The target is a ubiquitin-like domain-containing protein from Nepetoideae, possibly just one domain of it: MASESPADATDDRIRVMMESPTADYYIVLKETSKVEVLMESVRKRWGPEYFTLHHGSQLMESHKKLTAYNVRDGSVIKVSYFAEFP

The starting binder is a 124-residue nanobody, numbered sequentially rather than by an antibody scheme: EVQLVESGGGLVRAGGSLRLSCAASLRTFIVILNAMGWFRQDPGKEREFVAAIKLFSGSTSYPDSVKGRFTISKDNARNAVYLQMNNLKPEDTAVYYCAVDTNGGDGGYNFDYWGQGTQVTVSS

The two are predicted to dock like this:
């Protein structure tokens, strides 16, 4: 589905800023996406290392949608390398 | 996965100003964006780095040849970057190319998608 044009309909994608201690980037996706999509983008950069994602104080679970954590356009998601961090 | 379109080039007298624009069309559902930048090339010469900006932090980079005269800026909502070129000189005459880095490098740039270019001509 990589060839499908997002411009065919009103673009409802959001920009989510991924922030780690060493690097940052944007990811552009639909707000109805699952947290797993963000986790896959982190694994692509850092491989199979164990990490957690937070939006504010909320620890994010891979099977839930971004909307469950009130993620909006411009939200910053913090990547932490250690699962026992909290 | 990204298509870039430059605009804003033209003919200007030495000492004048131009503002270039580059809009990115995100061709896939999921896109990673690290940085965008500008390069330029005269016919028969090598391509030269002009400016870059990290899209999250806003950190900018310039070579000495344009520092203080050129300013890159971003509009993340529009997936766009701009190059404000002031105090233009005949040696700034070139085709200017927009580029994007979708690889997410840790400390540098790895530009992998390029626009078609826009001509800037600075007359004496």
């Amino acid at each position: 589905m990589a060839s499908e044009s997002p411009a065919d309909a009103t673009d409802d994608r959001i920009r989510v800023m991924m922030e780690s201690p060493t690097a940052d980037y944007y990811i552009v996706l639909k707000e109805t996406s699952k947290v797993e999509v963000l986790m896959e983008s982190v694994r692509k950069r850092w491989g199979p290392e164990y990490f957690t994602l937070h939006h504010g104080s909320q620890l994010m679970e891979s099977h839930k949608k971004l909307t469950a954590y009130n993620v909006r356009d411009g939200s910053v998601i913090k990547v932490s390398y250690f699962a026992e961090f909290p | 996965e990204v298509q870039l379109v430059e605009s804003g080039g033209g003919l200007v007298r030495a000492g004048g100003s131009l503002r270039l624009s580059c809009a990115a069309s995100l061709r896939t559902f999921i896109v990673i964006l690290n940085a965008m930048g500008w390069f330029r090339q005269d016919p028969g010469k090598e391509r030269e780095f002009v400016a870059a900006i990290k899209l999250f932090s806003g950190s900018t980079s310039y070579p000495d040849s344009v520092k203080g005269r050129f300013t890159i800026s971003k509009d993340n909502a529009r997936n766009a970057v701009y190059l404000q070129m002031n105090n233009l000189k005949p040696e700034d005459t070139a085709v200017y190319y927009c580029a994007v880095d979708t690889n997410g490098g840790d400390g540098g740039y790895n530009f992998d998608y390029w626009g078609q270019g826009t001509q800037v001509t600075v007359s004496s």

The site on the target covers strand residues R15, M17, M18 and Y26 to L29, helix residues V37, S41, K44 and R45, and loop residues R13, T22 to Y25 and K30. All structures and outcomes here are model predictions, plausible but untested by experiment.

At the start, the binder's CDR1 lies along a target strand, with V31 and L33 making backbone-to-backbone hydrogen bonds to target V28 and Y26. In CDR2, L55 rests on target Y26 and F56 on M17 and D24. Framework N76 reaches target R15 and Y26, and CDR3 reaches R45. All substitutions are in the binder.

The first variant, G104W in CDR3, ranks worse than the starting design. The glycine's backbone hydrogen-bonds to target R45, and with tryptophan the model cannot place the binder confidently. The loop may need glycine's flexibility or small size here.

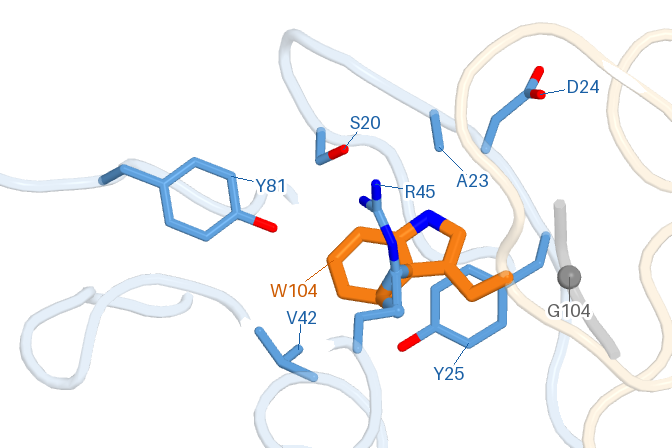
G104W near target D24, Y25 and R45, with the old side chain gray, the new one orange and target residues blue. These views use one predicted model apiece and draw its polar contacts as dashes; the text goes by what most predictions agree on, which may be fewer bonds.

L26H with F29N, both in CDR1, is predicted to bind more weakly. L26 lies against target V28 and F29 against E4, whereas the variant has no reliable pose. Both replacements are more polar, so lost nonpolar packing is plausible, but their effects cannot be separated.

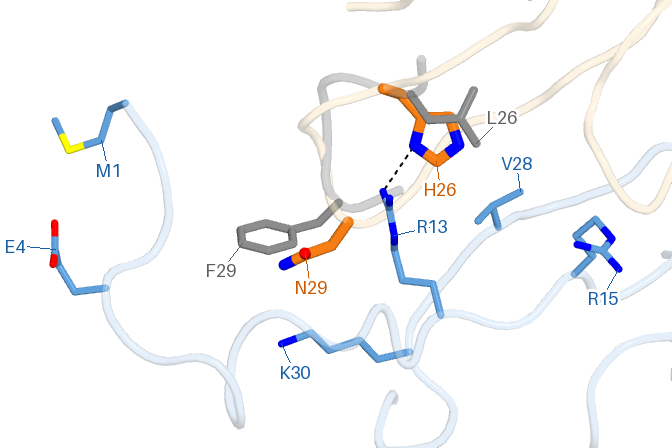
L26H and F29N with target E4, R13 and V28.

F56R in CDR2 is predicted to bind far more tightly and becomes the best design so far. Arginine keeps phenylalanine's packing on target M17 and D24, and adds contact with Y25, a hydrogen bond to the M18 backbone and a salt bridge with D24. Binder K54 and S57 also engage D24, and L33 now packs on target Y26, though N76 loses its hydrogen bond to that tyrosine. Arginine probably suits this spot because its long stem can lie against methionine while its positive tip pairs with the acid.

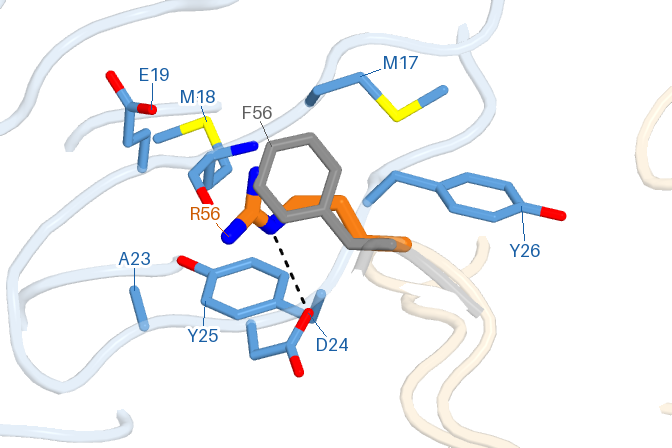
F56R with target M17, M18, D24 and Y25.

With V31I in CDR1, the design ranks worse. Isoleucine keeps the backbone pairing with target V28 and adds packing against it, while binder L26 gains a backbone hydrogen bond to target R13. These contacts do not explain the drop.

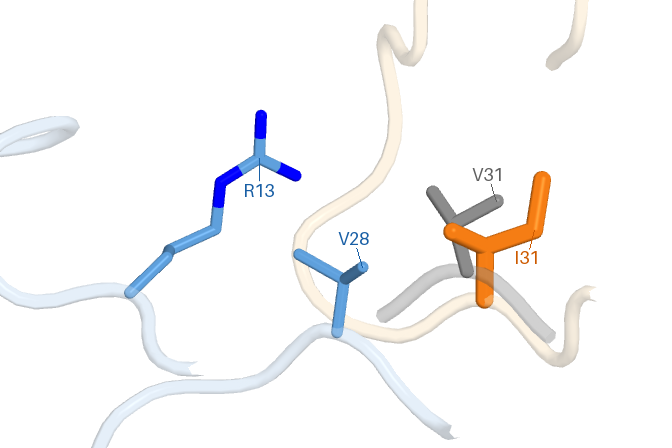
V31I beside target R13 and V28.

Combining M36V in CDR1 with N103L in CDR3 gives a design that ranks far worse. M36 has no consistent target contact, while N103 hydrogen-bonds through its backbone to target R45. No dependable pose emerges for the variant. Either substitution could disturb the binder's own loop structure.

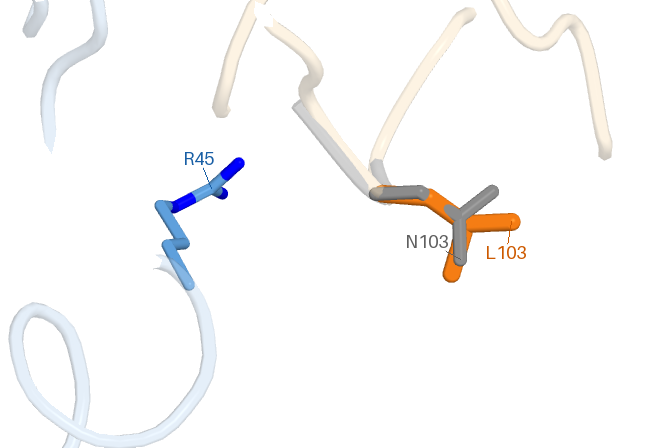
N103L near target R45, with the variant overlaid on the earlier design's pose.

T28S with F29E in CDR1 ranks better, and both are carried forward. Both positions keep their backbone hydrogen bonds to target R13, and binder L26 gains one, while the phenylalanine's packing on target P6 disappears. A negative glutamate may be favorable near R13, but no salt bridge appears, and the serine could also be responsible.

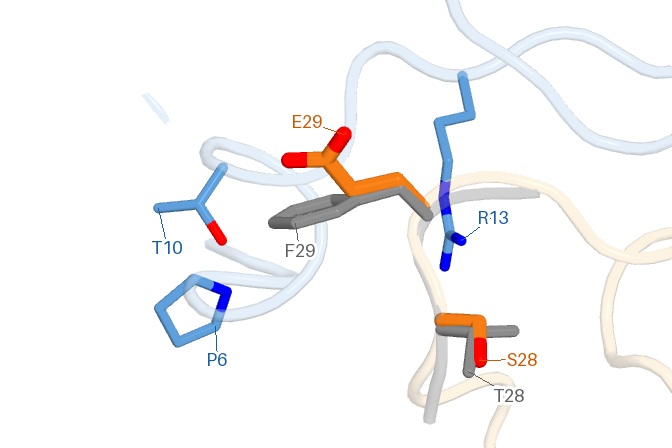
T28S and F29E with target P6, T10 and R13.

Adding I30V and N34S, again in CDR1, is predicted to tighten binding, making this the best design so far. Isoleucine packs on target V37, and valine reaches both V37 and L29. N34 only grazes target D24 and Y25, whereas serine hydrogen-bonds to the D24 backbone. The shorter side chains may let the loop settle more snugly, though the credit belongs to the pair.

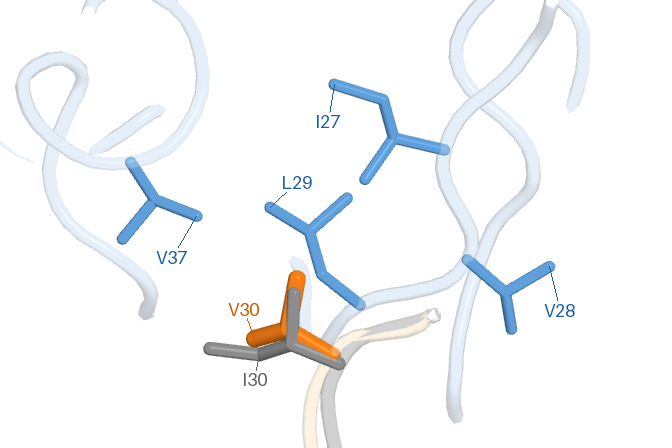
I30V among target I27, L29 and V37.

L26F is predicted to bind more weakly. Position 26 keeps its backbone hydrogen bond to target R13 but no longer packs on V28. Binder E29 also loses its bond to R13, and V30 its contact with target L29. The rigid ring seems to fit less well than leucine, with effects further along the loop.

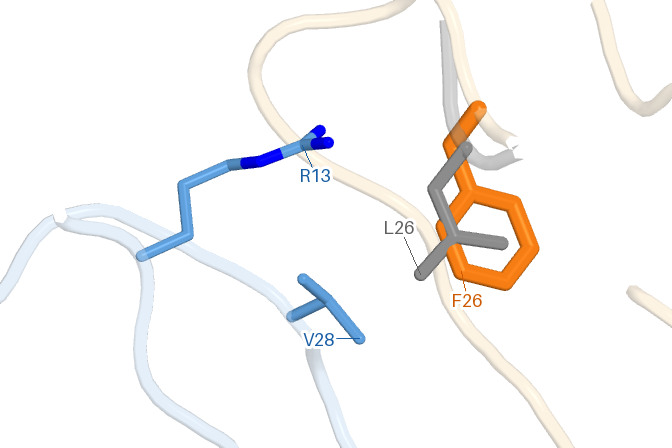
L26F beside target R13 and V28.

E29D with D106G in CDR3 ranks about the same and is not kept. Glutamate's backbone hydrogen bond to target R13 gives way to faint contact between aspartate and R13, V28 and L29. Position 106 only brushes target T22 before, and T22, D24 and W46 after. Unless the effects cancel, neither the length of the acid at 29 nor the side chain at 106 seems critical.

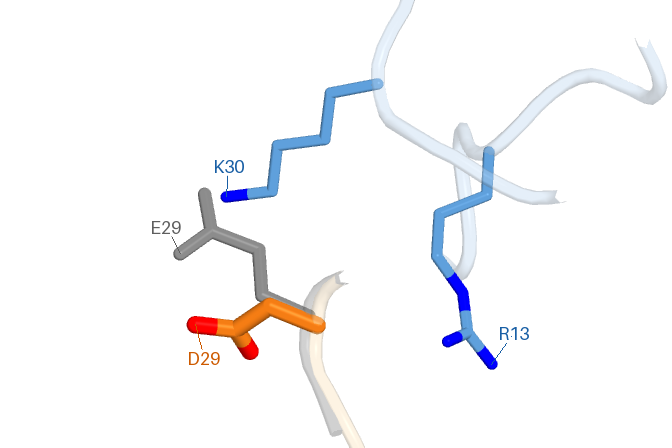
E29D near target R13 and K30.

R56Y together with T102L in CDR3 ranks far worse. In the best design so far, R56 makes the salt bridge to target D24 and hydrogen-bonds to the A23 backbone. Tyrosine gives up these bonds and the Y25 contact, although it packs on target M17, E19, D24 and V76 and hydrogen-bonds to E19. Other contacts shift too, with binder K54 leaving D24 and G104 losing its bond to R45. Position 102 makes no lasting target contact in either form, so the lost charge is the likelier cause, though it is not isolated here.

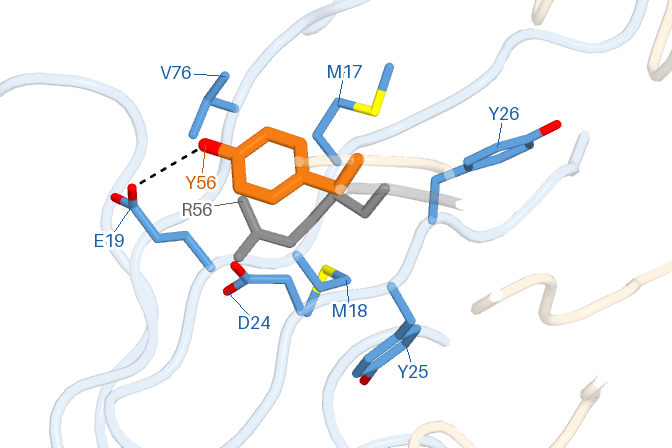
R56Y with target M17, E19, D24 and V76.

For L33F in CDR1, predicted binding is much weaker. Phenylalanine preserves the backbone pairing and packing with target Y26 and also reaches V28, while binder L26 trades its hydrogen bond to target R13 for packing. The contacts hardly account for so large a loss, but the bigger ring may strain the paired strands.

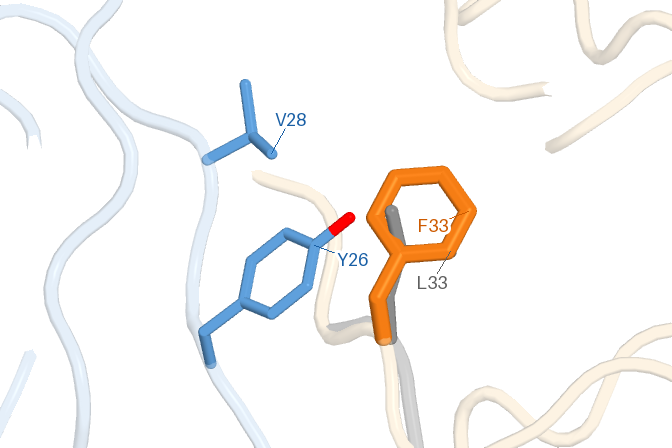
L33F against target Y26 and V28.

The variant carrying V31S and L33I ranks far worse. These positions supply the backbone pairing with target V28 and Y26, and the model now finds no convincing arrangement of the complex. Serine favors strand geometry less than valine, and isoleucine branches closer to the backbone than leucine, so either could upset the pairing.

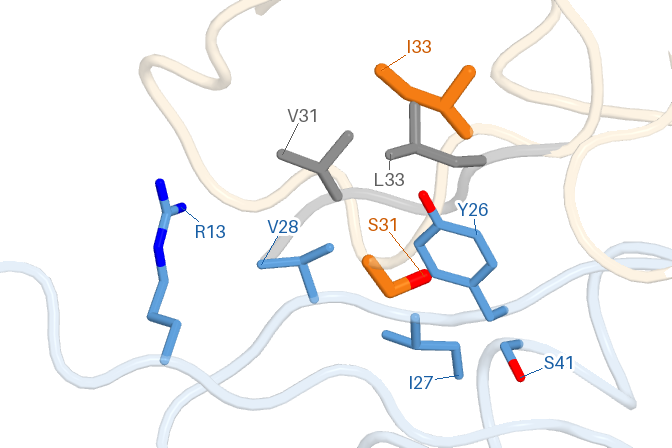
V31S and L33I with target Y26 to V28, the variant overlaid on the earlier design's pose.

L26W plus I32V in CDR1 is predicted to bind more weakly. Tryptophan packs on target R13 and V28, but the backbone hydrogen bonds from binder positions 26 and 29 to R13 are gone. At 32, valine keeps target Y25 and exchanges S41 for I27 and R45, while binder V31 gains packing on V28. E29 also lost its bond with L26F, which hints that a large ring at 26 unsettles this stretch, though I32V may contribute.

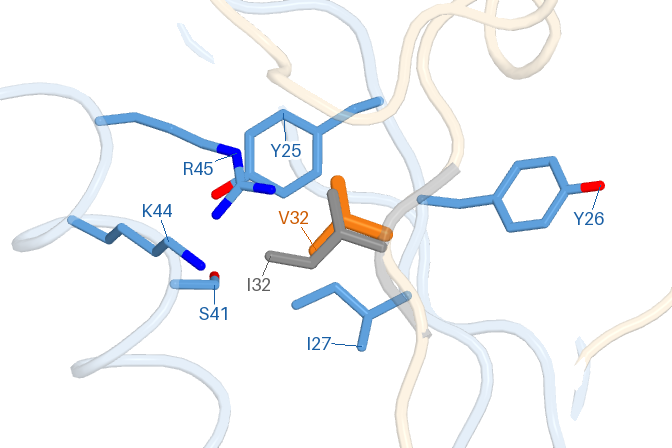
I32V among target Y25, I27, S41 and R45.

V31R combined with G104P ranks far worse. The original residues make backbone hydrogen bonds to target V28 and R45 respectively, and the variant's placement is uncertain. Arginine brings bulk and positive charge near target R13, while proline restricts the CDR3 backbone and removes its amide hydrogen. Either might be enough.

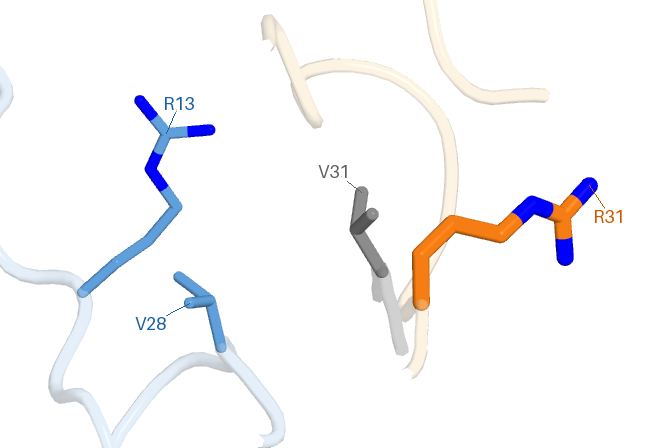
V31R near target R13 and V28.

With V30L and R56F, binding is predicted to be far weaker. Leucine keeps target L29 but swaps V37 for I27. Phenylalanine packs on target M17, E19, D24 and V76 without arginine's polar bonds, and binder S34, K54 and S57 lose interactions with D24. The network around that aspartate seems to unravel, although this variant cannot apportion the loss.

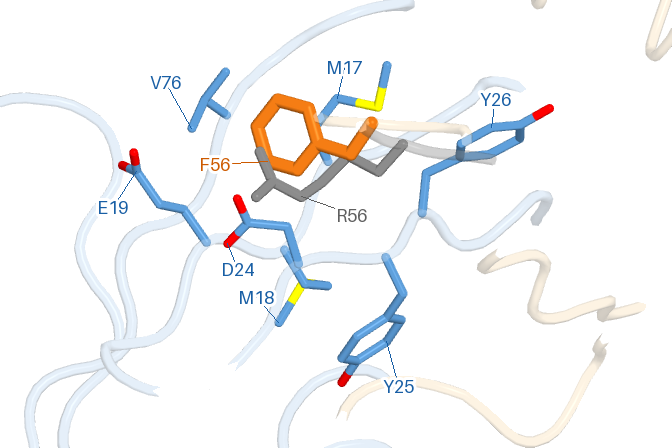
R56F with target M17, E19, D24 and V76.

R56F alone also ranks far worse. The ring packs on target M17, E19 and D24, but the salt bridge, the A23 hydrogen bond and the Y25 contact vanish. Binder S34 loses its bond to target D24, V30 its packing on L29, and I32 its packing on S41. Removing arginine is therefore enough for a large predicted loss, and its influence appears to extend into CDR1.

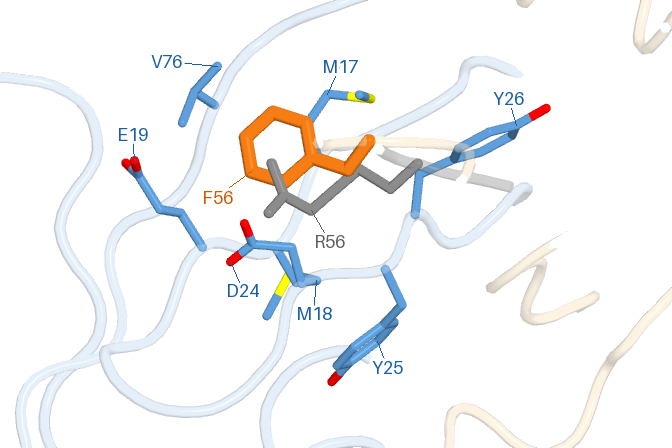
R56F with target M17, E19, D24 and Y25.

The best design overall carries T28S, F29E, I30V, N34S and F56R. It ranks far better than the start and has a confidently predicted interface: EVQLVESGGGLVRAGGSLRLSCAASLRSEVVILSAMGWFRQDPGKEREFVAAIKLRSGSTSYPDSVKGRFTISKDNARNAVYLQMNNLKPEDTAVYYCAVDTNGGDGGYNFDYWGQGTQVTVSS

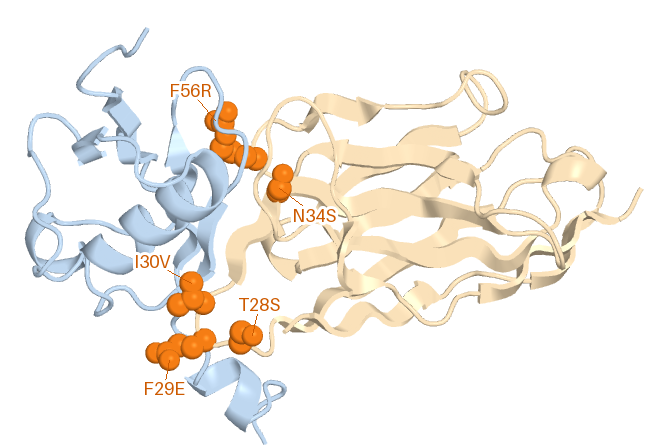
The final complex, with the target pale blue, the binder pale orange and side chains that differ from the start as orange spheres.

The predictions favor a binder that pairs with the target's Y26 to V28 strand and surrounds target D24. The clearest preference is for arginine at binder position 56, which supplies both packing on M17 and a salt bridge to D24, supported by S34, K54 and S57. Along the strand, they favor moderately sized aliphatic side chains: leucine at 26 and 33 and valine at 31, with V30 and I32 reaching toward the target's helix. Near target R13 the hydrogen bonds come from the binder's backbone, and serine at 28 with an acid at 29 is compatible with the best rankings. Glycine is best kept at 104, beside target R45.

The predictions argue against aromatic rings at binder positions 26, 33 and 56, and against added bulk at 31 or 104. Extra packing alone is a poor guide on this target, since several variants gain it and still rank worse.